The target was the DUF3168 domain-containing protein from Mobiluncus: MIAQARRELKESLQEGFPEVKVYAFPPDRLEGPAVILDTAPAVDTGDTYQSFNIGFKITLIAARAGDLEIEVSSLDAMISALLATLENSEISGGSHFIAQAADGQQFLAYELTATTDYRKE

The starting binder was a nanobody, numbered here sequentially along its chain: EVQLVESGGGLVQPGRSLTLSCAASGFTVSNYATGWYRQAPGKQRELVAAIDRGKPQYADSVKGRFTISRDNAKNSIYLQMNSLRPEDTALYYCARLEVIGFLYRVEYWGQGTQVTVSS

Folding the sequences together gives this model.
Amino acid sequence: MIAQARRELKESLQEGFPEVKVYAFPPDRLEGPAVILDTAPAVDTGDTYQSFNIGFKITLIAARAGDLEIEVSSLDAMISALLATLENSEISGGSHFIAQAADGQQFLAYELTATTDYRKE
Amino acid sequence: EVQLVESGGGLVQPGRSLTLSCAASGFTVSNYATGWYRQAPGKQRELVAAIDRGKPQYADSVKGRFTISRDNAKNSIYLQMNSLRPEDTALYYCARLEVIGFLYRVEYWGQGTQVTVSS
């Protein structure tokens, strides 16, 4: 159930972001802008006895451009595409942050949670 | 309430050692990634060392000189700093981290402890 939900969400996101790499699991490196699913989803009782609500934390990473206005505009576009792609999910949270690698490389990022009702079968 | 309280900073001569401590409350340190950051005057805050599920990572500038560790019984994180150099002078912060693959997001900061390396 969780693995299927992850695959379905990753596939939906990849269709909505054909030019952005969608990662079902956090990657070891990035080649460009990215949409990343967290490792540990939140699980709660569903809308019916036959379902569960599964919430995935999603991290959006801007393409590096060396210009804050360009990077923010890139994230705004990615957020808008995510909202359009995930029509059947409840979107919550939403905050910008600076993601940092051990080598000091920094990425402008945005984090939110997408919660979807999934059937047990 | 998550709190991180650093201690152990001070004035030391180049080539000497210091150990920084960070007492954590409101969470169990073994269940989270944690790390140390530093900010020199006029510079951006930078990662010094992180530890996630027992695996440490270090900034290139401190590899071989600094060691991050945890004491789960004391719910504390440590930074052993050897062979200190004047460029290590900074305000050092303990942090709880969210891990996103090779990237970190800082969830909580400590207040900082000053390390000054000077003759």
């Amino acid at each position: 159930m969780i693995a299927q939900a992850r695959r379905e969400l990753k596939e939906s996101l990849q269709e909505g972001f054909p030019e952005v790499k969608v990662y079902a699991f956090p990657p070891d490196r990035l080649e460009g802008p990215a949409v990343i699913l967290d490792t540990a989803p939140a699980v709660d009782t569903g809308d019916t006895y036959q379902s569960f609500n599964i919430g995935f934390k999603i991290t959006l990473i801007a393409a590096r451009a060396g210009d804050l206005e360009i990077e923010v505009s890139s994230l705004d576009a990615m957020i808008s595409a995510l909202l359009a792609t995930l029509e059947n999910s409840e979107i919550s949270g939403g905050s910008h942050f600076i993601a940092q690698a051990a080598d000091g490389q920094q990425f402008l990022a945005y984090e939110l949670t997408a919660t979807t009702d999934y059937r047990k079968e | 309430e998550v709190q991180l309280v650093e201690s152990g900073g001070g004035l030391v001569q180049p080539g000497r050692s210091l150990t920084l401590s960070c007492a954590a409350s409101g969470f169990t340190v073994s269940n989270y990634a944690t790390g140390w950051y530093r900010q020199a005057p006029g510079k951006q805050r930078e990662l010094v060392a992180a530890i996630d599920r027992g695996k440490p990572q270090y900034a290139d500038s401190v590899k071989g000189r600094f060691t991050i560790s945890r004491d789960n019984a004391k719910n504390s994180i440590y930074l052993q700093m050897n062979s200190l150099r004047p460029e290590d002078t900074a305000l050092y912060y303990c942090a709880r981290l969210e891990v996103i693959g090779f990237l970190y997001r800082v969830e909580y900061w400590g207040q900082g402890t000053q390390v000054t390396v000077s003759s």

All structures and binding changes below were computed predictions for each variant, not measurements.

In trial 1, Glu98→Asp + Ile100→Phe + Arg105→Gly, when introduced into the binder's CDR3 loop, severely impaired predicted binding. In the parent sequence, the best design so far, Glu98 formed a salt bridge with target Lys57, and Ile100 lay against target Ile36, Thr59 and Phe97. Arg105 also rested on target Phe97, hydrogen-bonded to Ser95 and paired with Glu111. The variant could not be placed reliably on the target. Glycine cannot replace any of arginine's side-chain interactions, which made it a plausible cause, though not an isolated one.

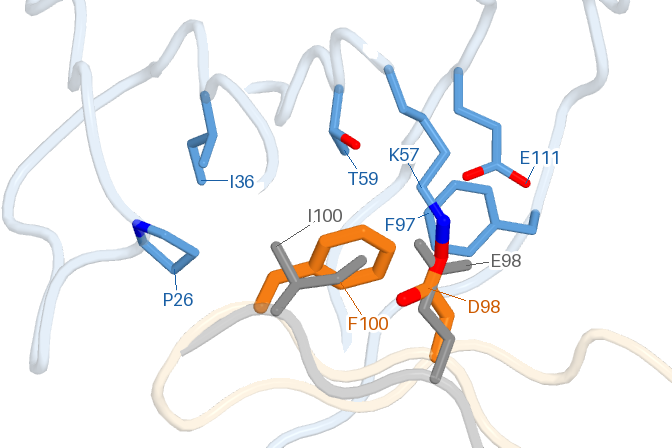
Ile100→Phe and Glu98→Asp, with old side chains in gray, new ones in orange, and target Pro26, Ile36, Lys57, Thr59, Phe97 and Glu111 in blue. In every panel, a dashed line is a polar contact in that particular model; the description keeps to bonds found in a majority of the models.

In trial 2, introducing Tyr104→Thr + Arg105→Ile was predicted to lower binding sharply. Binder Tyr104 had shared a backbone hydrogen bond with target Gln100, which threonine could in principle keep. Isoleucine, however, has no charge with which to continue Arg105's salt bridge to target Glu111. No dependable complex emerged to show which loss mattered.

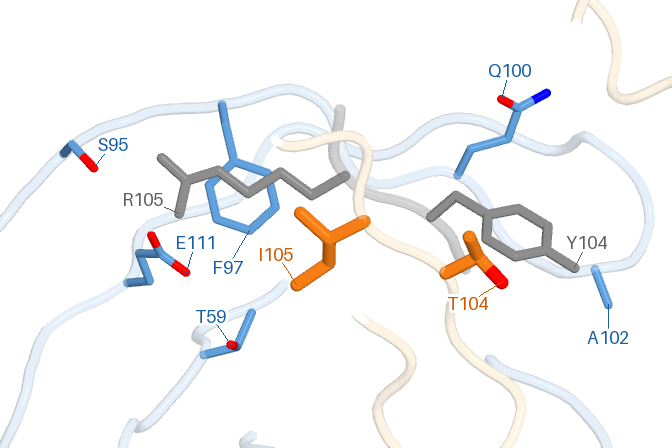
Arg105→Ile and Tyr104→Thr, with target Thr59, Ser95, Phe97, Gln100, Ala102 and Glu111.

Judged against the parent sequence, Gln57→Met + Glu107→Ile in trial 3 conferred essentially no change in modelled binding. In CDR2, methionine leaned on target Ala102 as glutamine had, while binder position 107 made no lasting contact either way. Elsewhere, Arg105 gained packing against target Glu111, but binder Leu47 and Leu103 lost theirs with target Ala102 and Gln100, respectively. The mutations were not kept.

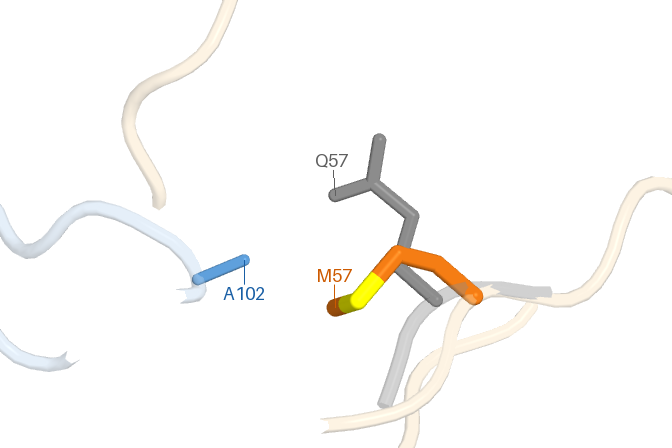
Gln57→Met, with target Ala102.

When introduced in trial 4, Tyr58→Arg + Ile100→Asn + Leu103→Ile greatly impaired computed binding. Binder Tyr58 had only grazed target Ala102, whereas Leu103 had nestled among target Ala99, Gln100, Ala101 and Phe107. The variant's position was uncertain, but a polar amide at 100 probably suited the largely nonpolar surface poorly, and isoleucine's branch near the backbone may have spoiled the fit at 103.

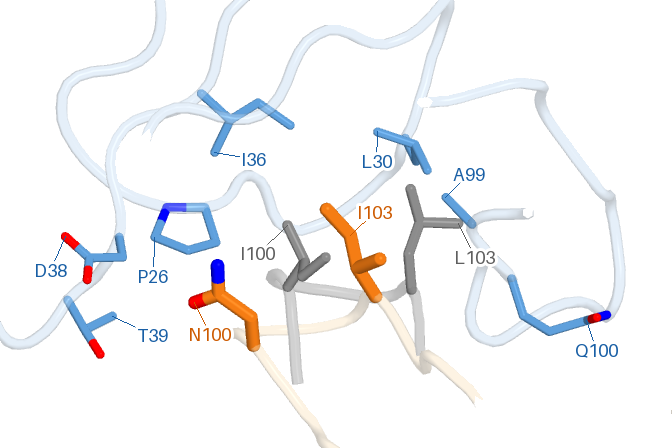
Leu103→Ile and Ile100→Asn, with target Pro26, Leu30, Ile36, Asp38, Thr39, Ala99 and Gln100.

Introducing Glu98→Tyr + Leu103→Asn in trial 5 lowered predicted binding steeply and left no trustworthy bound structure. Tyrosine removed the charge that had paired with target Lys57, and asparagine replaced the hydrocarbon beside target Phe107. Burying an amide is costly unless new hydrogen bonds replace those it made with water, which may have contributed here.

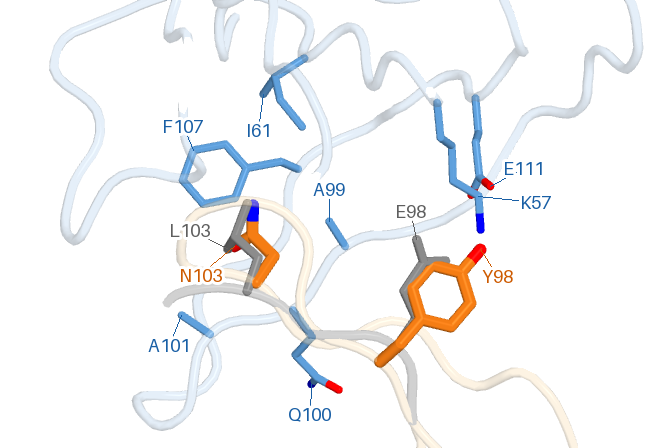
Glu98→Tyr and Leu103→Asn laid onto the parent's pose, with target Lys57, Ile61, Ala99, Gln100, Ala101, Phe107 and Glu111.

Relative to the parent sequence, Ala59→Thr + Gly101→Asn + Arg105→Gln in trial 6 conferred much weaker predicted binding. Binder Ala59 had merely brushed target Ala102, as Gly101 had target Pro26 and Pro27. The new contacts could not be established. Glutamine can hydrogen-bond but cannot form a salt bridge, so losing the partner of target Glu111 was again a possible explanation.

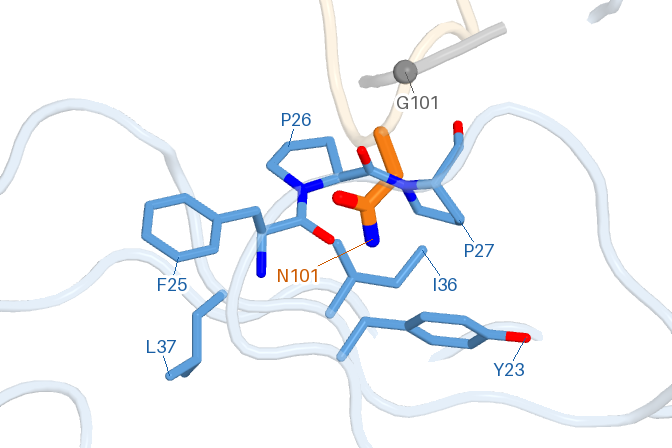
Gly101→Asn laid onto the parent's pose, with target Tyr23, Phe25, Pro26, Pro27, Ile36 and Leu37.

Placed in the binder in trial 7, Gly101→Leu + Leu103→Phe badly impaired modelled binding. Both added hydrophobic bulk, yet no convincing complex resulted. A rigid ring may not have fitted where leucine had met target Ala99, Ala101 and Phe107, although the mutation at 101 could also have been responsible.

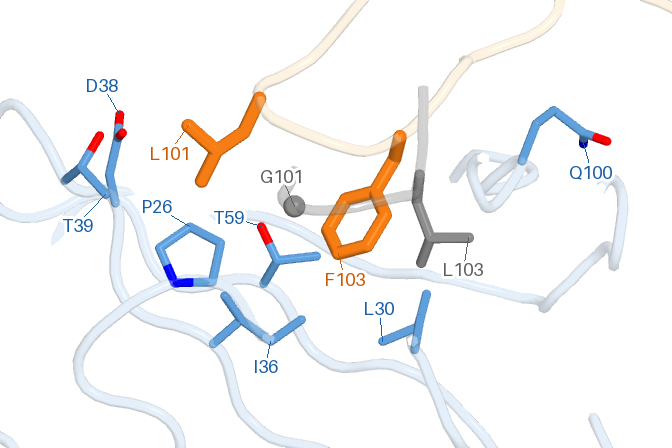
Leu103→Phe and Gly101→Leu, with target Pro26, Leu30, Ile36, Asp38, Thr39, Thr59 and Gln100.

In trial 8, introducing Glu98→Leu + Leu103→Ile + Arg105→Asn was predicted to lower binding greatly. The binder gave up the charges behind both salt bridges, to target Lys57 and Glu111, while the side chain facing target Phe107 changed shape. With no reliable placement of the variant, these effects could not be separated.

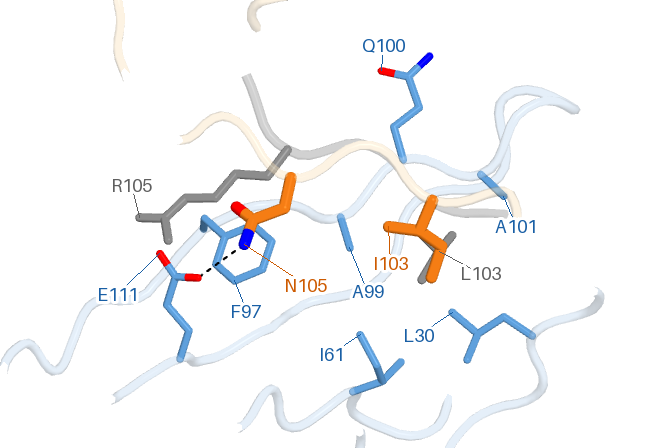
Leu103→Ile and Arg105→Asn, with target Leu30, Ile61, Phe97, Ala99, Gln100, Ala101 and Glu111.

Compared with the parent sequence, Ile100→Val + Gly101→Ile in trial 9 conferred far poorer computed binding, and the bound arrangement became uncertain. Valine, one carbon smaller than isoleucine, may have reached less of target Ile36, Thr59 and Phe97. Exchanging flexible glycine for a β-branched residue may also have restricted the loop's backbone.

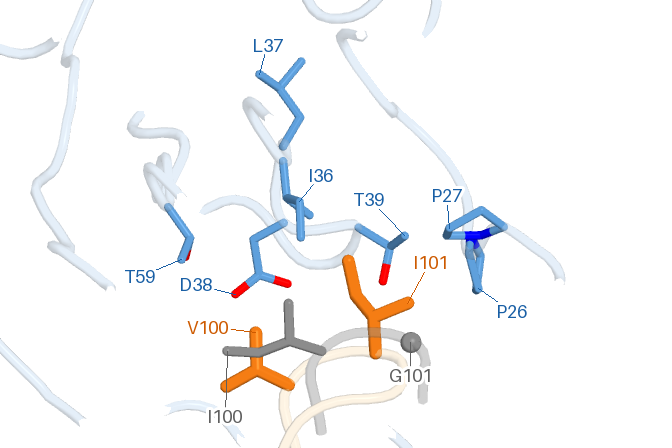
Gly101→Ile and Ile100→Val, with target Pro26, Pro27, Ile36, Leu37, Asp38, Thr39 and Thr59.

When introduced in trial 10, Ile100→Val + Tyr104→Leu + Glu107→Thr strongly impaired predicted binding, leaving no well-defined interface. Binder position 107 had no stable target contact and had accepted isoleucine in trial 3. Suspicion therefore fell on the smaller side chain facing target Phe97, or on the loss of the ring from the residue whose backbone bonded to target Gln100.

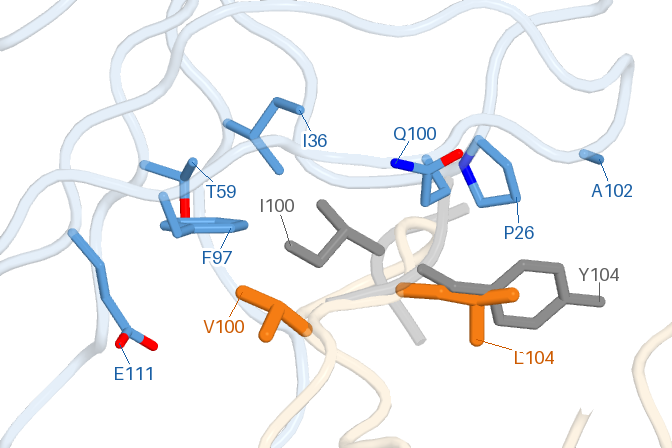
Ile100→Val and Tyr104→Leu, with target Pro26, Ile36, Thr59, Phe97, Gln100, Ala102 and Glu111.

Introducing Glu98→Lys + Gly101→Ile + Phe102→Met in trial 11 lowered modelled binding by a wide margin. Binder Phe102 had made a backbone hydrogen bond with target Pro27 and lain against Asp28, Arg29, Leu30, Ala101 and Phe107. Methionine removed that ring, lysine reversed the charge beside target Lys57, and Ile101 recurred from trial 9. The structure was too uncertain to distinguish among them.

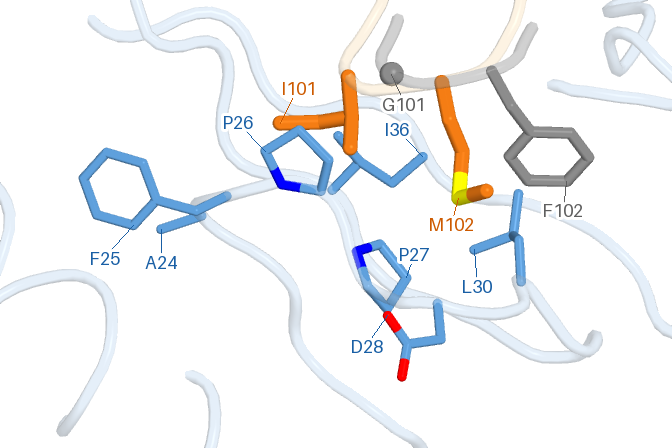
Phe102→Met and Gly101→Ile, with target Ala24, Phe25, Pro26, Pro27, Asp28, Leu30 and Ile36.

Judged against the parent sequence, Glu98→Arg + Gly101→Tyr + Phe102→Tyr in trial 12 conferred about the same predicted binding. Glu98 had attracted target Lys57 while sitting near the like charges of Asp38 and Glu111. Arginine inverted that compromise, bridging to both acids but lying close to the lysine. Binder Tyr101 spread over target Tyr23, Phe25, Pro26, Pro27 and Ile36 and hydrogen-bonded to the Phe25 backbone. Tyr102 bonded to the backbone of target Leu30 but lost the Pro27 bond and the packing with Asp28 and Phe107. Position 101 could thus hold a large residue in this combination, but the added contacts brought no net gain, and the parent sequence stayed.

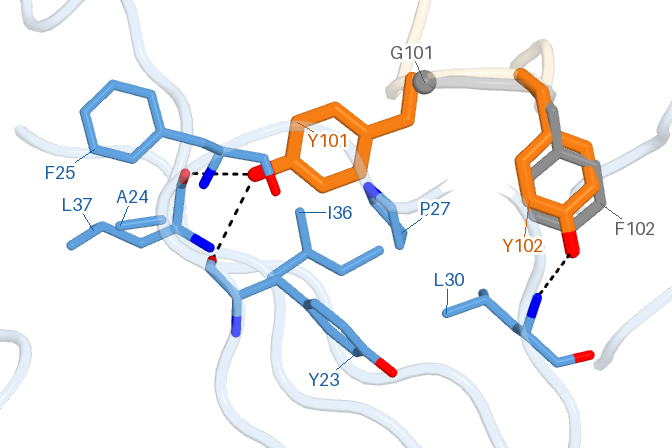
Phe102→Tyr and Gly101→Tyr, with target Tyr23, Ala24, Phe25, Pro27, Leu30, Ile36 and Leu37.

Built into the binder in trial 13, Gly101→Trp + Tyr104→Asn severely impaired computed binding and gave no credible complex. Since tyrosine had fitted at 101, the loss of glycine alone was an insufficient explanation. Tryptophan may have been too large beside target Pro26 and Pro27, or the Tyr104 ring may have helped position the backbone against target Gln100.

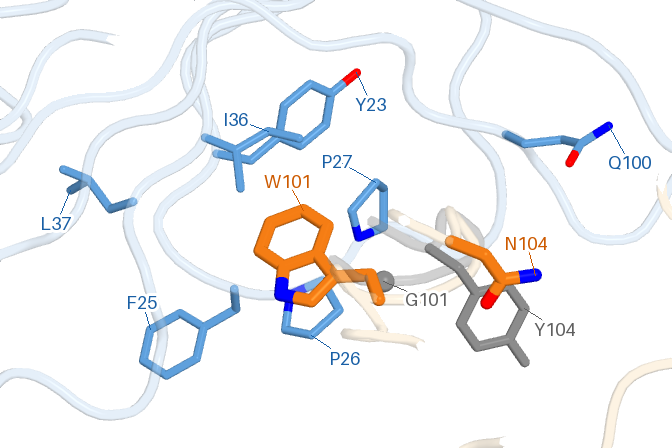
Gly101→Trp and Tyr104→Asn, with target Tyr23, Phe25, Pro26, Pro27, Ile36, Leu37 and Gln100.

In trial 14, introducing Ala59→Met + Ile100→Tyr was predicted to lower binding sharply, and the binder found no settled position. As in trial 1, an aromatic ring replaced the isoleucine on target Ile36, Thr59 and Phe97, suggesting a shape mismatch. Crowding by the longer Met59 near target Ala102 could not be excluded.

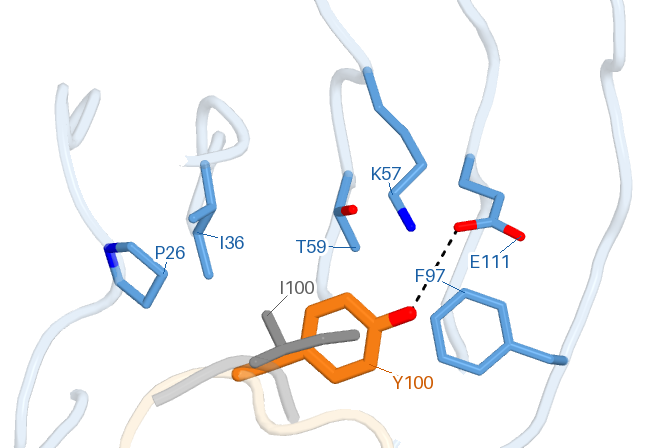
Ile100→Tyr, with target Pro26, Ile36, Lys57, Thr59, Phe97 and Glu111.

Set against the parent sequence, Glu98→Gln + Phe102→Asn in trial 15 conferred improved predicted binding. Gln98 only skimmed target Lys57, giving up the salt bridge but also removing a negative charge near target Asp38 and Glu111. Asn102 traded the ring's broad packing and the bond to target Pro27 for a hydrogen bond to the backbone of target Leu30. Binder Leu103 gained contact with target Leu30 and Ile61, while binder Gln57, Ile100 and Arg105 lost their respective contacts with target Ala102, Ile36 and Ser95. Reduced repulsion and a better-seated leucine may have outweighed the losses, though neither mutation was tested alone. Both entered the parent sequence.

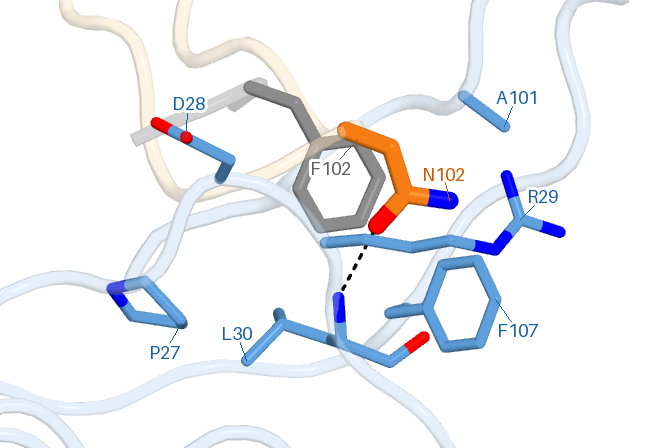
Phe102→Asn, with target Pro27, Asp28, Arg29, Leu30, Ala101 and Phe107.

When introduced into this binder in trial 16, Asn31→Asp + Arg53→Gly + Gln57→Asp improved modelled binding. Positions 31 in CDR1 and 53 in CDR2 had no persistent target contact before or after, and Asp57 came only into glancing contact with target Ala102. Framework Leu47 gained a backbone hydrogen bond to target Gln100, and Tyr104 lost packing against target Ala102. These small shifts did not clearly explain the gain. All three mutations were carried forward.

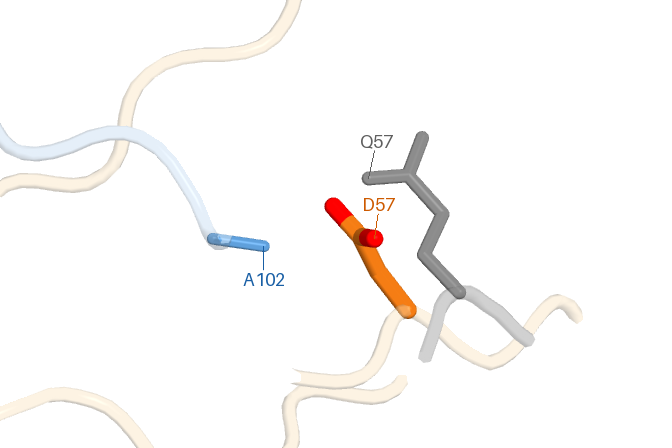
Gln57→Asp, with target Ala102.

Introducing Pro56→Thr + Val99→Ala + Glu107→Leu in trial 17 raised predicted binding. None of these positions engaged the target steadily in either form, but binder Lys55 acquired a salt bridge with target Asp28. Replacing the neighbouring proline may have freed CDR2 to present that lysine, although the effect could not be assigned to one mutation. This variant became the parent sequence.

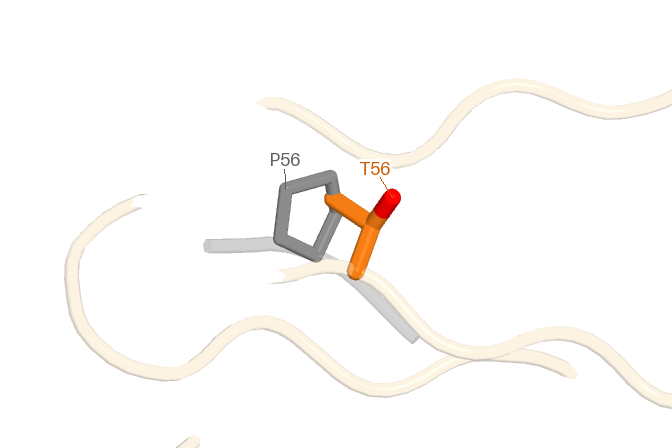
Pro56→Thr, with no target residue close enough to be drawn.

Judged against that parent sequence, Tyr58→Leu + Asn102→Lys + Arg105→Met in trial 18 conferred greatly diminished computed binding. In the parent, Asn102 shared a backbone hydrogen bond with target Asp28, rested on Arg29 and bonded to the Leu30 backbone, while Tyr58 just reached target Ala102. The variant could not be positioned with confidence. Lysine may have fitted poorly beside the positive target Arg29, and methionine, though capable of covering target Phe97, could not pair with Glu111. The mutations were discarded.

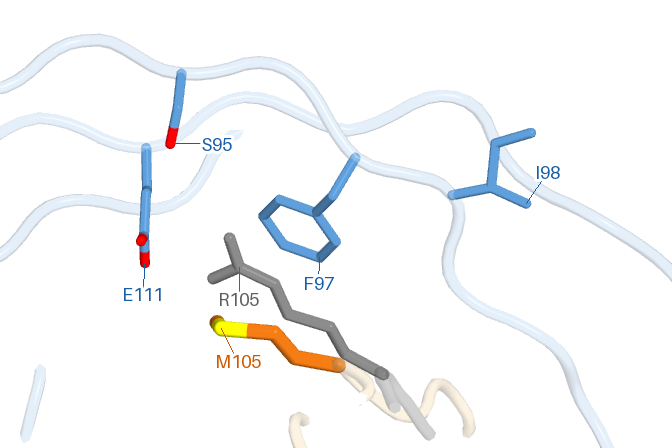
Arg105→Met laid onto the parent's pose, with target Ser95, Phe97, Ile98 and Glu111.

The best design overall came from trial 17 and carried Asn31→Asp + Arg53→Gly + Pro56→Thr + Gln57→Asp + Glu98→Gln + Val99→Ala + Phe102→Asn + Glu107→Leu. Its predicted binding was far better than that of the starting binder, and its interface was modelled with moderate confidence.

Its sequence was: EVQLVESGGGLVQPGRSLTLSCAASGFTVSDYATGWYRQAPGKQRELVAAIDGGKTDYADSVKGRFTISRDNAKNSIYLQMNSLRPEDTALYYCARLQAIGNLYRVLYWGQGTQVTVSS

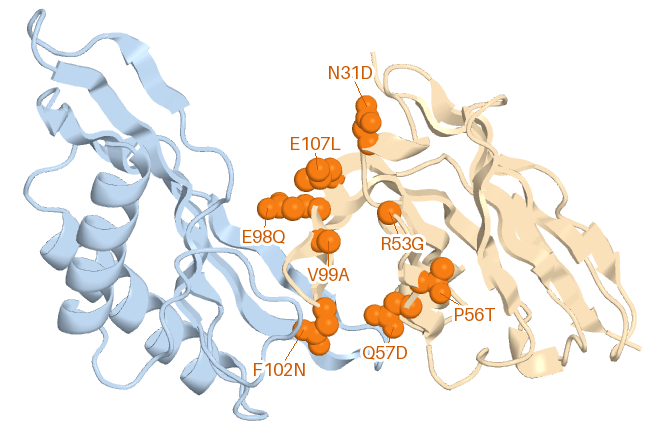
The whole final complex, with the target in pale blue, the binder in pale orange and the side chains that differ from the start as orange spheres.

Against this target, the predictions favored an interface carried mainly by CDR3. Its hydrophobic anchors were aliphatic: Ile100 on target Phe97, and Leu103 among target Leu30, Ile61, Ala99, Ala101 and Phe107. Tyr104 held a backbone hydrogen bond to target Gln100, and the long, positive Arg105 both covered target Phe97 and paired with Glu111. Neutral amides were favored together at 98, near the target's mixed charges, and at 102, where asparagine bonded to the target loop from Asp28 to Leu30. Outside CDR3, support came from positive Lys55 opposite target Asp28 and nonpolar Leu47 on target Ala102.

The predictions disfavored every variant that replaced binder Ile100, Leu103, Tyr104 or Arg105, even with a close relative such as valine at 100 or isoleucine at 103. Variants altering Tyr58 or Ala59 also fared poorly, but always carried one of those replacements, and no variant lacking Gly101 improved on its parent. Because mutations always came in groups, these preferences remained inferences. Taken together, they favored keeping the anchors' shapes and the charge at 105, and seeking gains at the positions around them.